Engineer: The target is glutaredoxin, with this sequence: MIEIYGIPKEAYHCYGCISAMKLLDDLGIPYTLKPVFKQVGVDIIPDRDMIEELAGRLNSKSLRFVYPQIFINNEHIGGYKELRAIYDY

The starting binder is a nanobody, numbered sequentially along its chain: EVQLVESGGGLVQAGGFLRLSCELRGSISNIIGMAWFRQAPGKEREFVAGMSRTIAYSEFVKGRFTISRDNAKSTVYLQMSSLKPEDTAIYFCARFALVRIGGIPTIEIYWGRGTQVTVSS

This is the structural model for those sequences.
Amino acid sequence: MIEIYGIPKEAYHCYGCISAMKLLDDLGIPYTLKPVFKQVGVDIIPDRDMIEELAGRLNSKSLRFVYPQIFINNEHIGGYKELRAIYDY
Amino acid sequence: EVQLVESGGGLVQAGGFLRLSCELRGSISNIIGMAWFRQAPGKEREFVAGMSRTIAYSEFVKGRFTISRDNAKSTVYLQMSSLKPEDTAIYFCARFALVRIGGIPTIEIYWGRGTQVTVSS
Repeated sequence: MIEIYGIPKEAYHCYGCISAMKLLDDLGIPYTLKPVFKQVGVDIIPDRDMIEELAGRLNSKSLRFVYPQIFINNEHIGGYKELRAIYDY
Repeated sequence: EVQLVESGGGLVQAGGFLRLSCELRGSISNIIGMAWFRQAPGKEREFVAGMSRTIAYSEFVKGRFTISRDNAKSTVYLQMSSLKPEDTAIYFCARFALVRIGGIPTIEIYWGRGTQVTVSS
């Protein structure tokens, strides 16, 4: 099971997020996007509940992260760079 | 039957070096990557270094550790230098494989048993 905490395209362009999802999509590997921004009316704002969930999983005191943050089978891998480093062997 | 066997851990003074080895005994179909993780007491297991066609390191070890491999020996290495007490942990090697479960592509992780690294001040 793969989980990607990431920035949806509606919020702003996240090269790492798009690249990670495309890599998995090209392989047909299912994953769950956990968007860290949400729509509230006409605004797109940070999803604090989702960001706090991520912080809890990382045992982090900070809510400031680089995105994406990727988990494979509940193991924290890191971002797109780390995903590439365990794929395409 | 598949085993990942780590070796090379031990007790070392701060500033020292160690070379960890991880030998694959048996075979794994469709390996897509290899990595080292570590786990300090009371903490989550964390990524250290990964290797496929590209290489990545965690920010905690960048510039001090080097991942490499010897395919003829089916072995992955972690060369550790400038060791700090904060590097004290059990180090695990991992191999990542692409498998199909019910026709669905899935990443499976094969773990070693771990090797203890202790860095004294």

Analyst: All structures and binding changes here are computational predictions, not measurements.

Engineer: Would Ser52→Lys, Phe96→Ile and Ile107→Phe together tighten or loosen the binder's grip?

Analyst: Loosen it greatly, by prediction. In the starting design, our baseline, Ser52 in CDR2 hydrogen-bonds to the backbone of target Arg84, Ala85 and Tyr87. In CDR3, Phe96 rests against target Ile77 and Ile86, and Ile107 against target Ile2, Ile29 and Ile72. The mutant cannot be placed reliably on the target, and the loss can't be assigned to any one mutation.

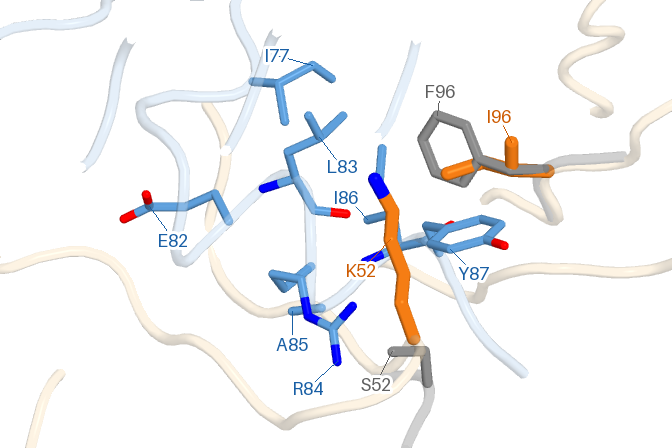
Ser52→Lys and Phe96→Ile are overlaid on the baseline pose, with old side chains gray, new ones orange, and target residues, including Ile77, Ala85 and Ile86, blue. Throughout, dashed lines are the polar contacts of just the one model drawn; the description keeps to bonds found in a majority of the models.

Engineer: Imagine a design differing from the baseline only by Ile109→Leu. How would its affinity compare?

Analyst: Its predicted affinity is far lower. Ile109, in CDR3, only grazes target Ile72, Asn73 and Glu75, yet leucine leaves no dependable binding arrangement. Isoleucine branches nearer the backbone and may help shape the loop, but the contacts don't explain so large a loss.

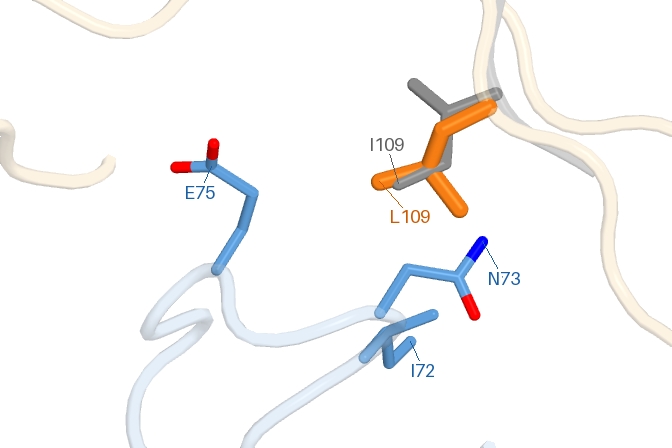
Ile109→Leu is shown beside target Ile72, Asn73 and Glu75.

Engineer: Does the Pro105→Tyr design bind more tightly or more loosely than the baseline?

Analyst: Much more loosely, in the model. Pro105 in CDR3 lies against target Gly28 and Ile29, whereas the tyrosine design has no clear placement. Proline's compact ring restrains the backbone, which may suit a close approach to this target loop.

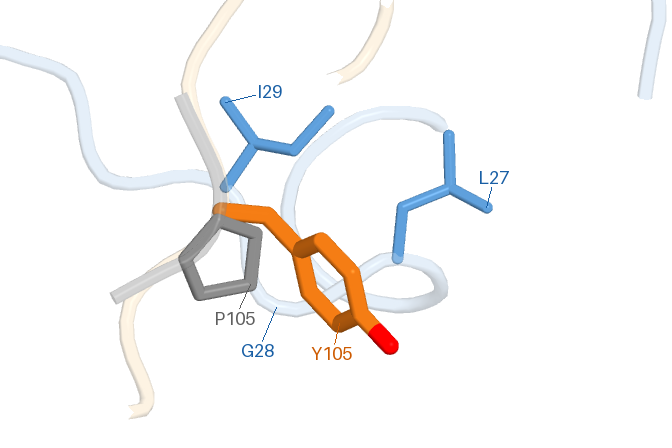
Pro105→Tyr appears with target Leu27, Gly28 and Ile29.

Engineer: Is Ile109→Glu a favourable mutation for binding?

Analyst: No, it is predicted to be strongly unfavourable. Isoleucine's light contacts give way to an uncertain pose. A negative charge near target Glu75 could contribute, but uncharged leucine also fares badly, so charge is unlikely to be the whole explanation.

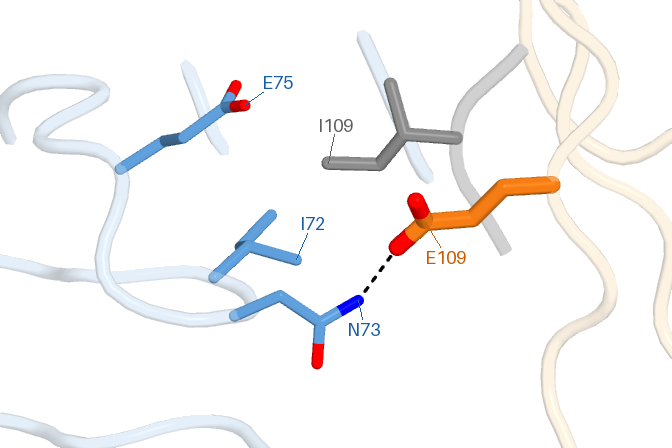
Ile109→Glu is drawn with target Ile72, Asn73 and Glu75.

Engineer: Does the Ile109→Asn design bind more tightly than the baseline?

Analyst: No, computed binding is far weaker, again without a trustworthy pose. Hydrophobic, charged and neutral polar replacements all lose at a position with little target contact. I infer that isoleucine's particular shape matters, perhaps in supporting CDR3. The starting design remains the baseline.

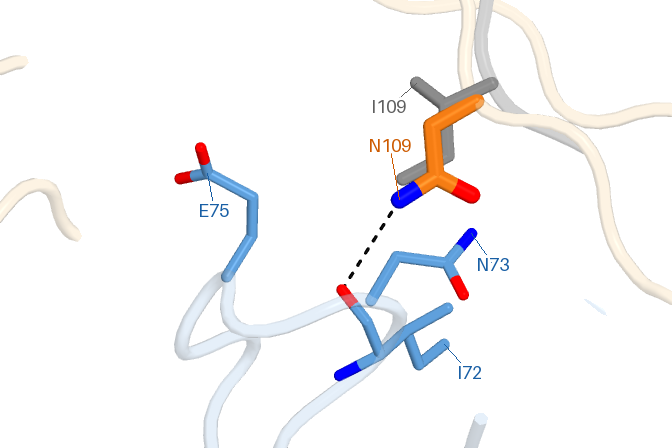
Ile109→Asn is shown near target Ile72, Asn73 and Glu75.

Engineer: Compared with the baseline, does Thr54→Trp improve binding?

Analyst: Yes, predicted binding improves. Thr54 in CDR2 hydrogen-bonds to the backbone of target Arg84, while tryptophan lies against that residue instead. Binder Ser52 also loses its side-chain hydrogen bond to the backbone of target Ala85. Arginine has a hydrocarbon stretch below its charged tip, and covering it may outweigh the lost bonds. Trp54 joins the baseline.

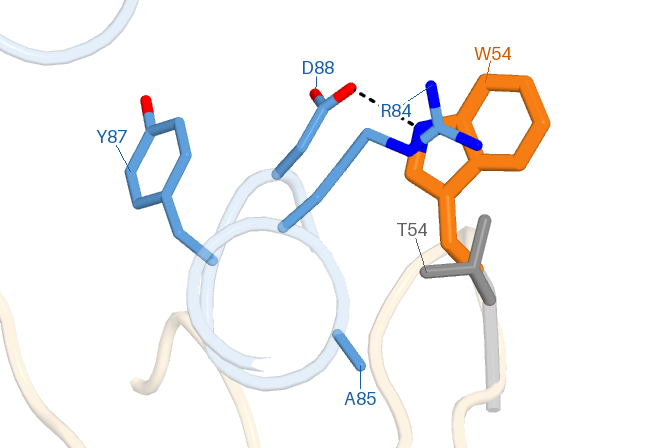
Thr54→Trp appears with target Arg84, Ala85, Tyr87 and Asp88.

Engineer: Would Trp54→Ile tighten or loosen the grip?

Analyst: Likely neither, according to the model. Isoleucine keeps the contact with target Arg84 and adds target Ala85, while binder Ser52 loses its packing against target Tyr87. An aromatic ring seems unnecessary here, though the baseline keeps Trp54.

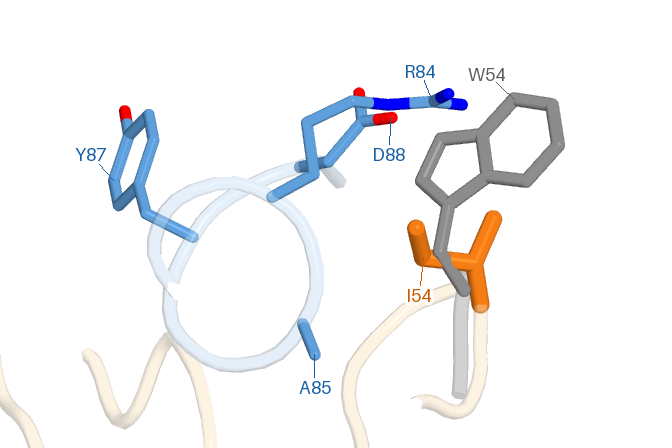
Trp54→Ile is drawn beside target Arg84, Ala85, Tyr87 and Asp88.

Engineer: Suppose the only mutation is Trp54→Phe. How would affinity compare?

Analyst: Expected affinity is roughly unchanged. Phenylalanine sits against target Arg84, as tryptophan does. With tryptophan, isoleucine and phenylalanine comparable, this position appears to reward nonpolar surface more than an exact shape. Trp54 stays.

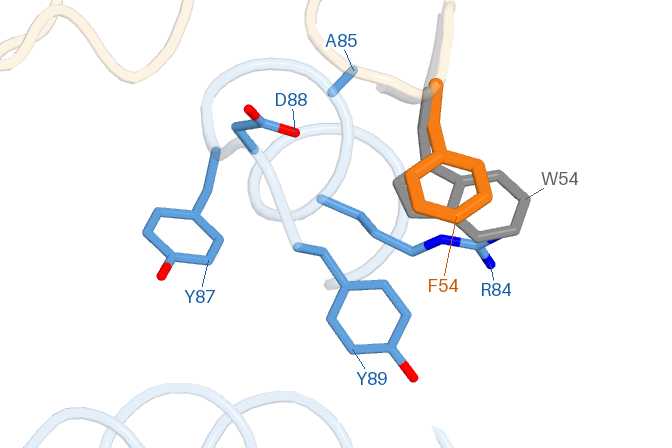
Trp54→Phe is shown with target residues including Arg84, Ala85 and Asp88.

Engineer: With Tyr57→Trp, does the binder hold on more tightly or more loosely?

Analyst: More loosely, by prediction. Tyr57 in CDR2 just brushes target Glu82, and the tryptophan version makes a backbone hydrogen bond to target Lys81. Those contacts don't account for the decline, but they show that an added hydrogen bond is no guarantee of improvement.

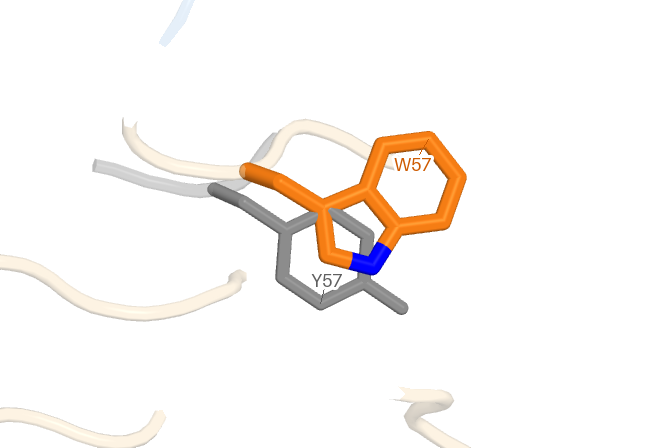
Tyr57→Trp is shown with no target residue close enough to be drawn.

Engineer: Is Arg53→Tyr favourable for binding?

Analyst: No, the model finds it highly unfavourable. Arg53 in CDR2 lies against target Asp88, forming both a salt bridge and a hydrogen bond between their backbones. The tyrosine design has no reliable pose. Removing the positive partner for that aspartate is a plausible cause.

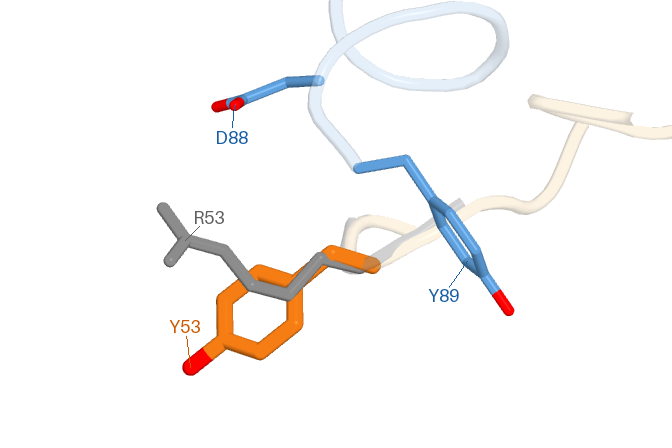
Arg53→Tyr appears beside target Asp88 and Tyr89.

Engineer: Does a design combining Gly33→Ser, Arg53→Tyr and Phe96→Tyr bind more tightly than the baseline?

Analyst: No, predicted binding is much weaker. In the baseline, Gly33 in CDR1 skims target Ile86, and binder Phe96 presses against the same residue. The mutant's contacts are unresolved. Arg53→Tyr is very damaging alone, so this says little about the other mutations, except that they don't rescue it.

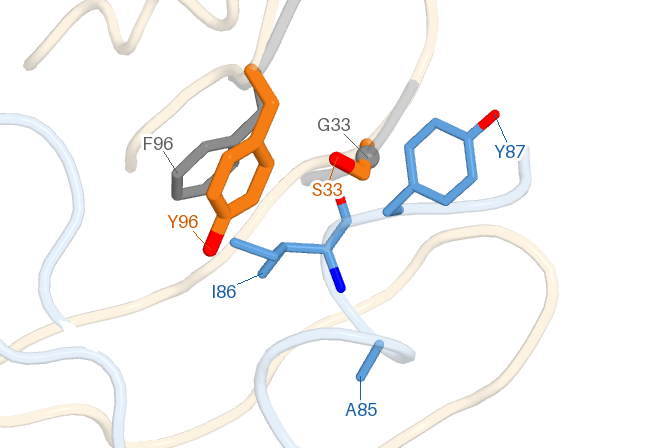
Phe96→Tyr and Gly33→Ser are overlaid on the baseline pose with target Ala85, Ile86 and Tyr87.

Engineer: Does the Ile107→Met version have improved binding?

Analyst: No, modelled binding declines. Ile107 nestles among target Ile2, Ile29 and Ile72. Of these, methionine keeps only Ile72, although the backbone hydrogen bond to target Asn73 survives. Elsewhere, binder Ser52 gains contact with target Asp88, and binder Lys62 comes near the similarly charged target Lys81. A branched side chain probably fills this hydrophobic patch better than a flexible, linear one.

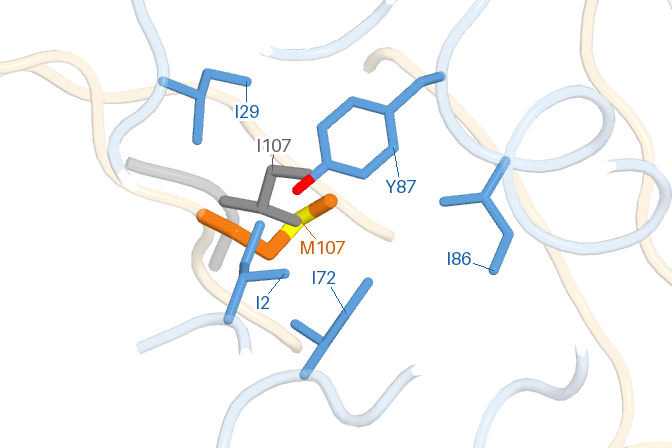
Ile107→Met is drawn with target residues including Ile2, Ile29 and Ile72.

Engineer: Would Phe96→Ile on its own tighten or loosen the grip?

Analyst: Loosen it sharply, the model predicts. The Phe96 ring leans on target Ile86, and with isoleucine no convincing complex emerges. Both side chains are hydrophobic, so the ring's reach or flat face is probably what counts. This mutation could suffice to explain the first design's loss, without clearing its companions.

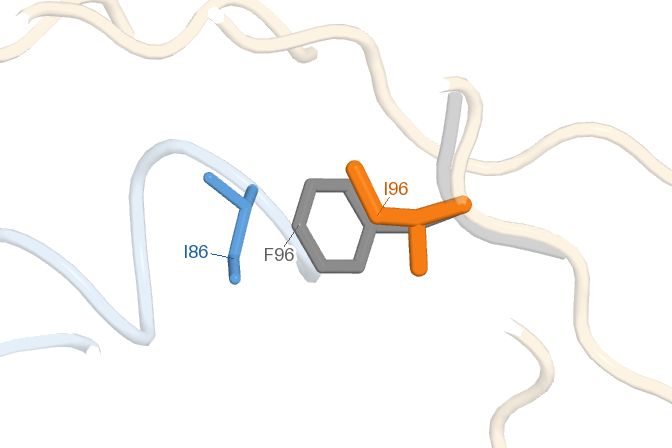
Phe96→Ile is shown next to target Ile86.

Engineer: Imagine the baseline with Gly33→Thr, Ser52→Thr and Arg53→Leu. How would its affinity compare?

Analyst: Computed affinity is far lower. The threonines add bulk where binder Gly33 approaches target Ile86 and where binder Ser52 bonds to the target backbone. Leucine cannot replace the salt bridge to target Asp88. Crowding and lost charge are both plausible, but the new pose is too uncertain to interpret and no mutation is isolated.

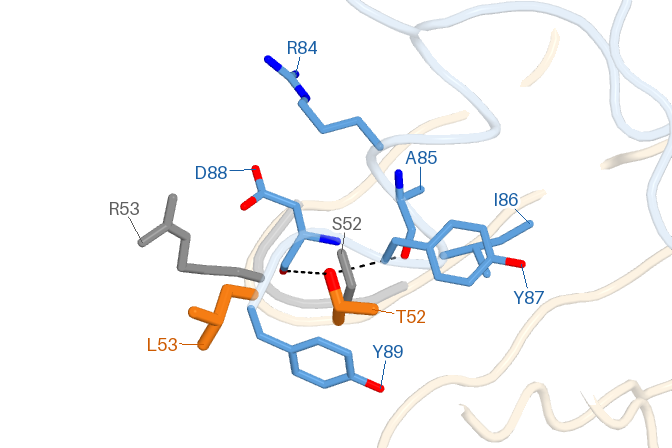
Ser52→Thr and Arg53→Leu appear with the target stretch from Arg84 to Tyr89.

Engineer: Does Ser52→Glu make binding tighter or looser?

Analyst: Far looser, in the prediction. The small Ser52 hydroxyl hydrogen-bonds to the backbone of target Arg84 and Tyr87, at the end of a helix. The glutamate design finds no settled position. A helix's C-terminal end exposes carbonyl oxygens, which probably suit a small hydrogen-bond donor much better than a longer, negatively charged side chain.

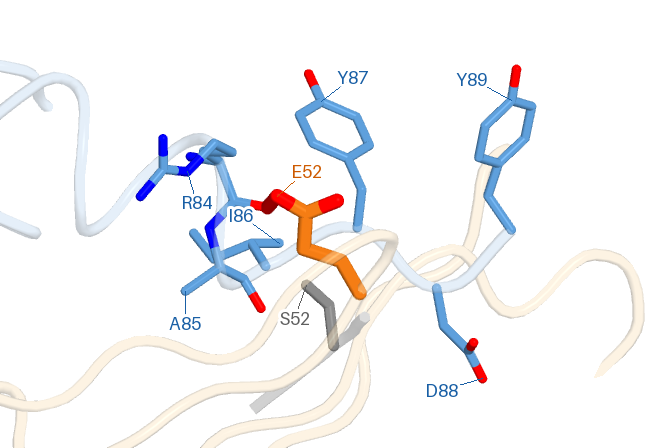
Ser52→Glu is drawn alongside target Arg84 through Tyr89.

Engineer: Is Ile32→Arg a favourable mutation?

Analyst: Yes, it is predicted to be favourable. Ile32 in CDR1 contacts target Tyr87 and shares a backbone hydrogen bond with target Tyr89. Arginine gives up that bond, but keeps the Tyr87 contact and hydrogen-bonds to its backbone.

CDR2 adjusts too. Binder Ser52 gains a bond to the backbone of target Asp88, binder Arg53 meets target Tyr89, and binder Trp54 meets target Asp88. Against that, Ser52 stops packing against target Tyr87, and binder Ile107 loses its bond to target Asn73. The benefit may come from a better overall fit around the target's tail. Arg32 joins Trp54 in the baseline.

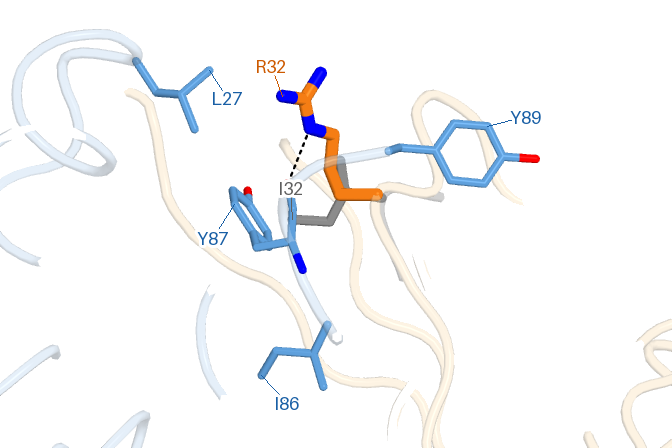
Ile32→Arg is shown with target Leu27, Ile86, Tyr87 and Tyr89.

Engineer: Does a design with Ile31→Leu, Gly33→Pro and Gly50→Pro bind more tightly than this baseline?

Analyst: No, modelled binding is far weaker. In CDR1, position 31 loses its faint contact with target Tyr89. Gly33 shares a backbone hydrogen bond with target Ile86, which Pro33 exchanges for packing against target Ile86, Tyr87 and Tyr89. In CDR2, Pro50 presses on target Ala85 and Ile86, which glycine only grazes.

Binder Phe47 gains contact with target Ile86, and binder Ile107 regains its bond to target Asn73. However, binder Met51 and Ser52 lose bonds to the backbone of target Ala85 and Arg84, respectively, and binder Arg32 loses packing against target Tyr87. Proline restricts the backbone and has no amide hydrogen to donate, so extra packing may be poor compensation for disrupted hydrogen bonds. The individual effects can't be separated.

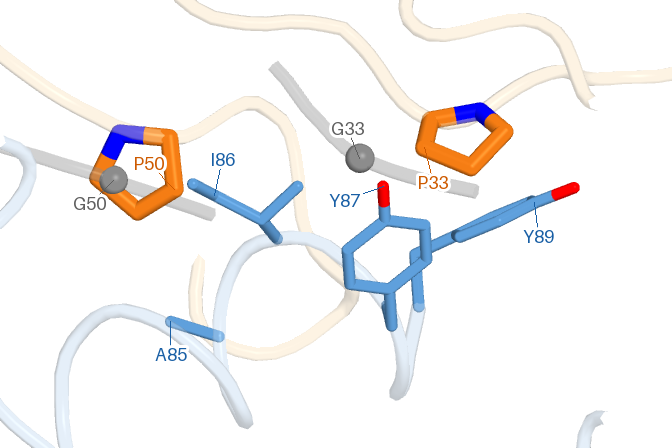
Gly33→Pro and Gly50→Pro appear beside target Ala85, Ile86, Tyr87 and Tyr89.

Engineer: Do Gly33→Pro, Gly50→Ala and Phe96→His together improve binding?

Analyst: No, expected binding falls steeply. Both glycines lie near target Ile86, and the baseline's Phe96 contacts target Ile77, Ile86 and Tyr87. The mutant has no credible placement. Histidine may be too polar for that patch, or the glycine replacements may disturb the close backbone approach, but this design can't tell us which.

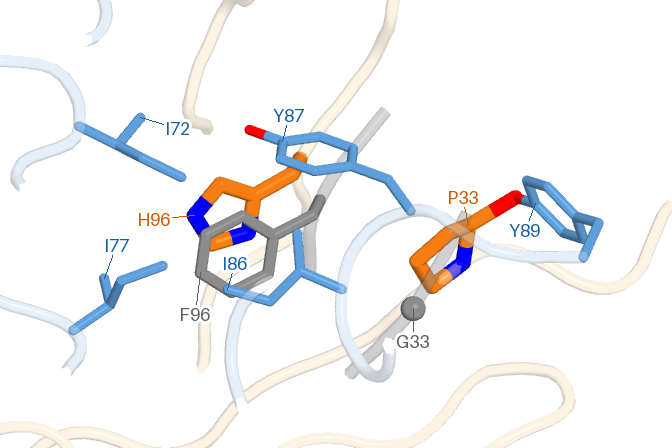
Phe96→His and Gly33→Pro are drawn with target residues including Ile77, Ile86 and Tyr87.

Engineer: Would Met34→Trp, Leu98→Arg and Glu108→His tighten or loosen the grip?

Analyst: Tighten it, by prediction. Leu98 in CDR3 touches target Ile29 and Tyr87. Arginine drops the former, keeps the latter and hydrogen-bonds to the backbone of target Leu27. Position 34 in CDR1 has only glancing contacts before and after, and position 108 in CDR3 has no consistent contact either way. Binder Ile109 gains packing against target Glu75, while binder Ser52 and Pro105 lose it against target Ala85 and Gly28, respectively.

The arginine's bond is an appealing explanation, but no design isolates it, and the other mutations could act indirectly. All three enter the baseline.

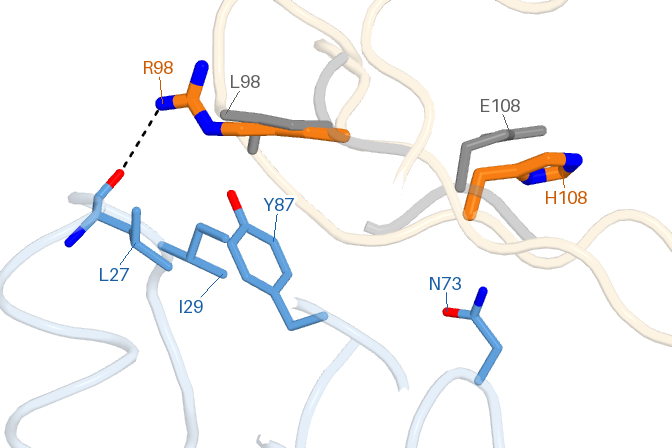
Leu98→Arg and Glu108→His are shown with target Leu27, Ile29, Asn73 and Tyr87.

Engineer: Which design is best overall?

Analyst: The one carrying Ile32→Arg, Met34→Trp, Thr54→Trp, Leu98→Arg and Glu108→His. It is predicted to bind far better than the starting design, with a confidently modelled interface.

Its sequence is: EVQLVESGGGLVQAGGFLRLSCELRGSISNIRGWAWFRQAPGKEREFVAGMSRWIAYSEFVKGRFTISRDNAKSTVYLQMSSLKPEDTAIYFCARFARVRIGGIPTIHIYWGRGTQVTVSS

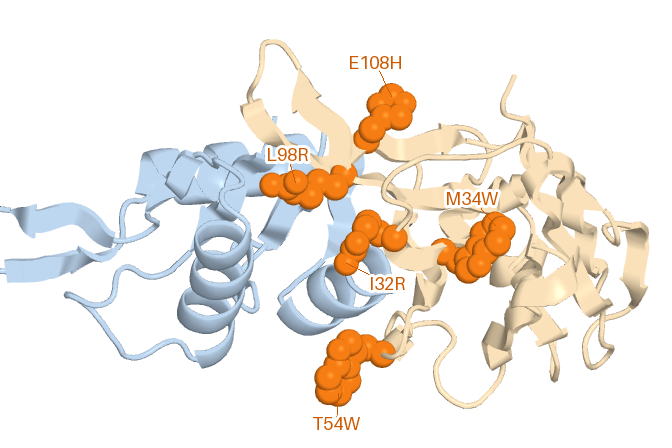
The whole final complex shows the target in pale blue and the binder in pale orange, with side chains that differ from the start as orange spheres.

Engineer: What does this target want from a binder?

Analyst: The predictions favour a close fit around target Arg84 to Tyr89, rich in backbone hydrogen bonds. On the binder, that means small residues at Gly33 and Ser52, a positive Arg53 facing target Asp88, and a sizeable hydrophobic side chain at position 54. Arginine, which can both pack and donate hydrogen bonds, suits position 32 and possibly 98.

They also favour keeping the binder's aromatic Phe96 against target Ile77 and Ile86, its branched Ile107 and Ile109 near target Ile72, and its rigid Pro105. Framework Phe37, Phe47 and Trp111 add packing, and binder Arg45 forms a salt bridge with target Glu75, though no mutation tests them.

The predictions argue against glutamate at binder position 52, losing the charge at 53, tryptophan at 57, and the proline-containing combinations at 33 and 50. Even conservative hydrophobic swaps at 96, 107 and 109 weaken modelled binding, so those positions appear to need a particular shape as well as a nonpolar surface.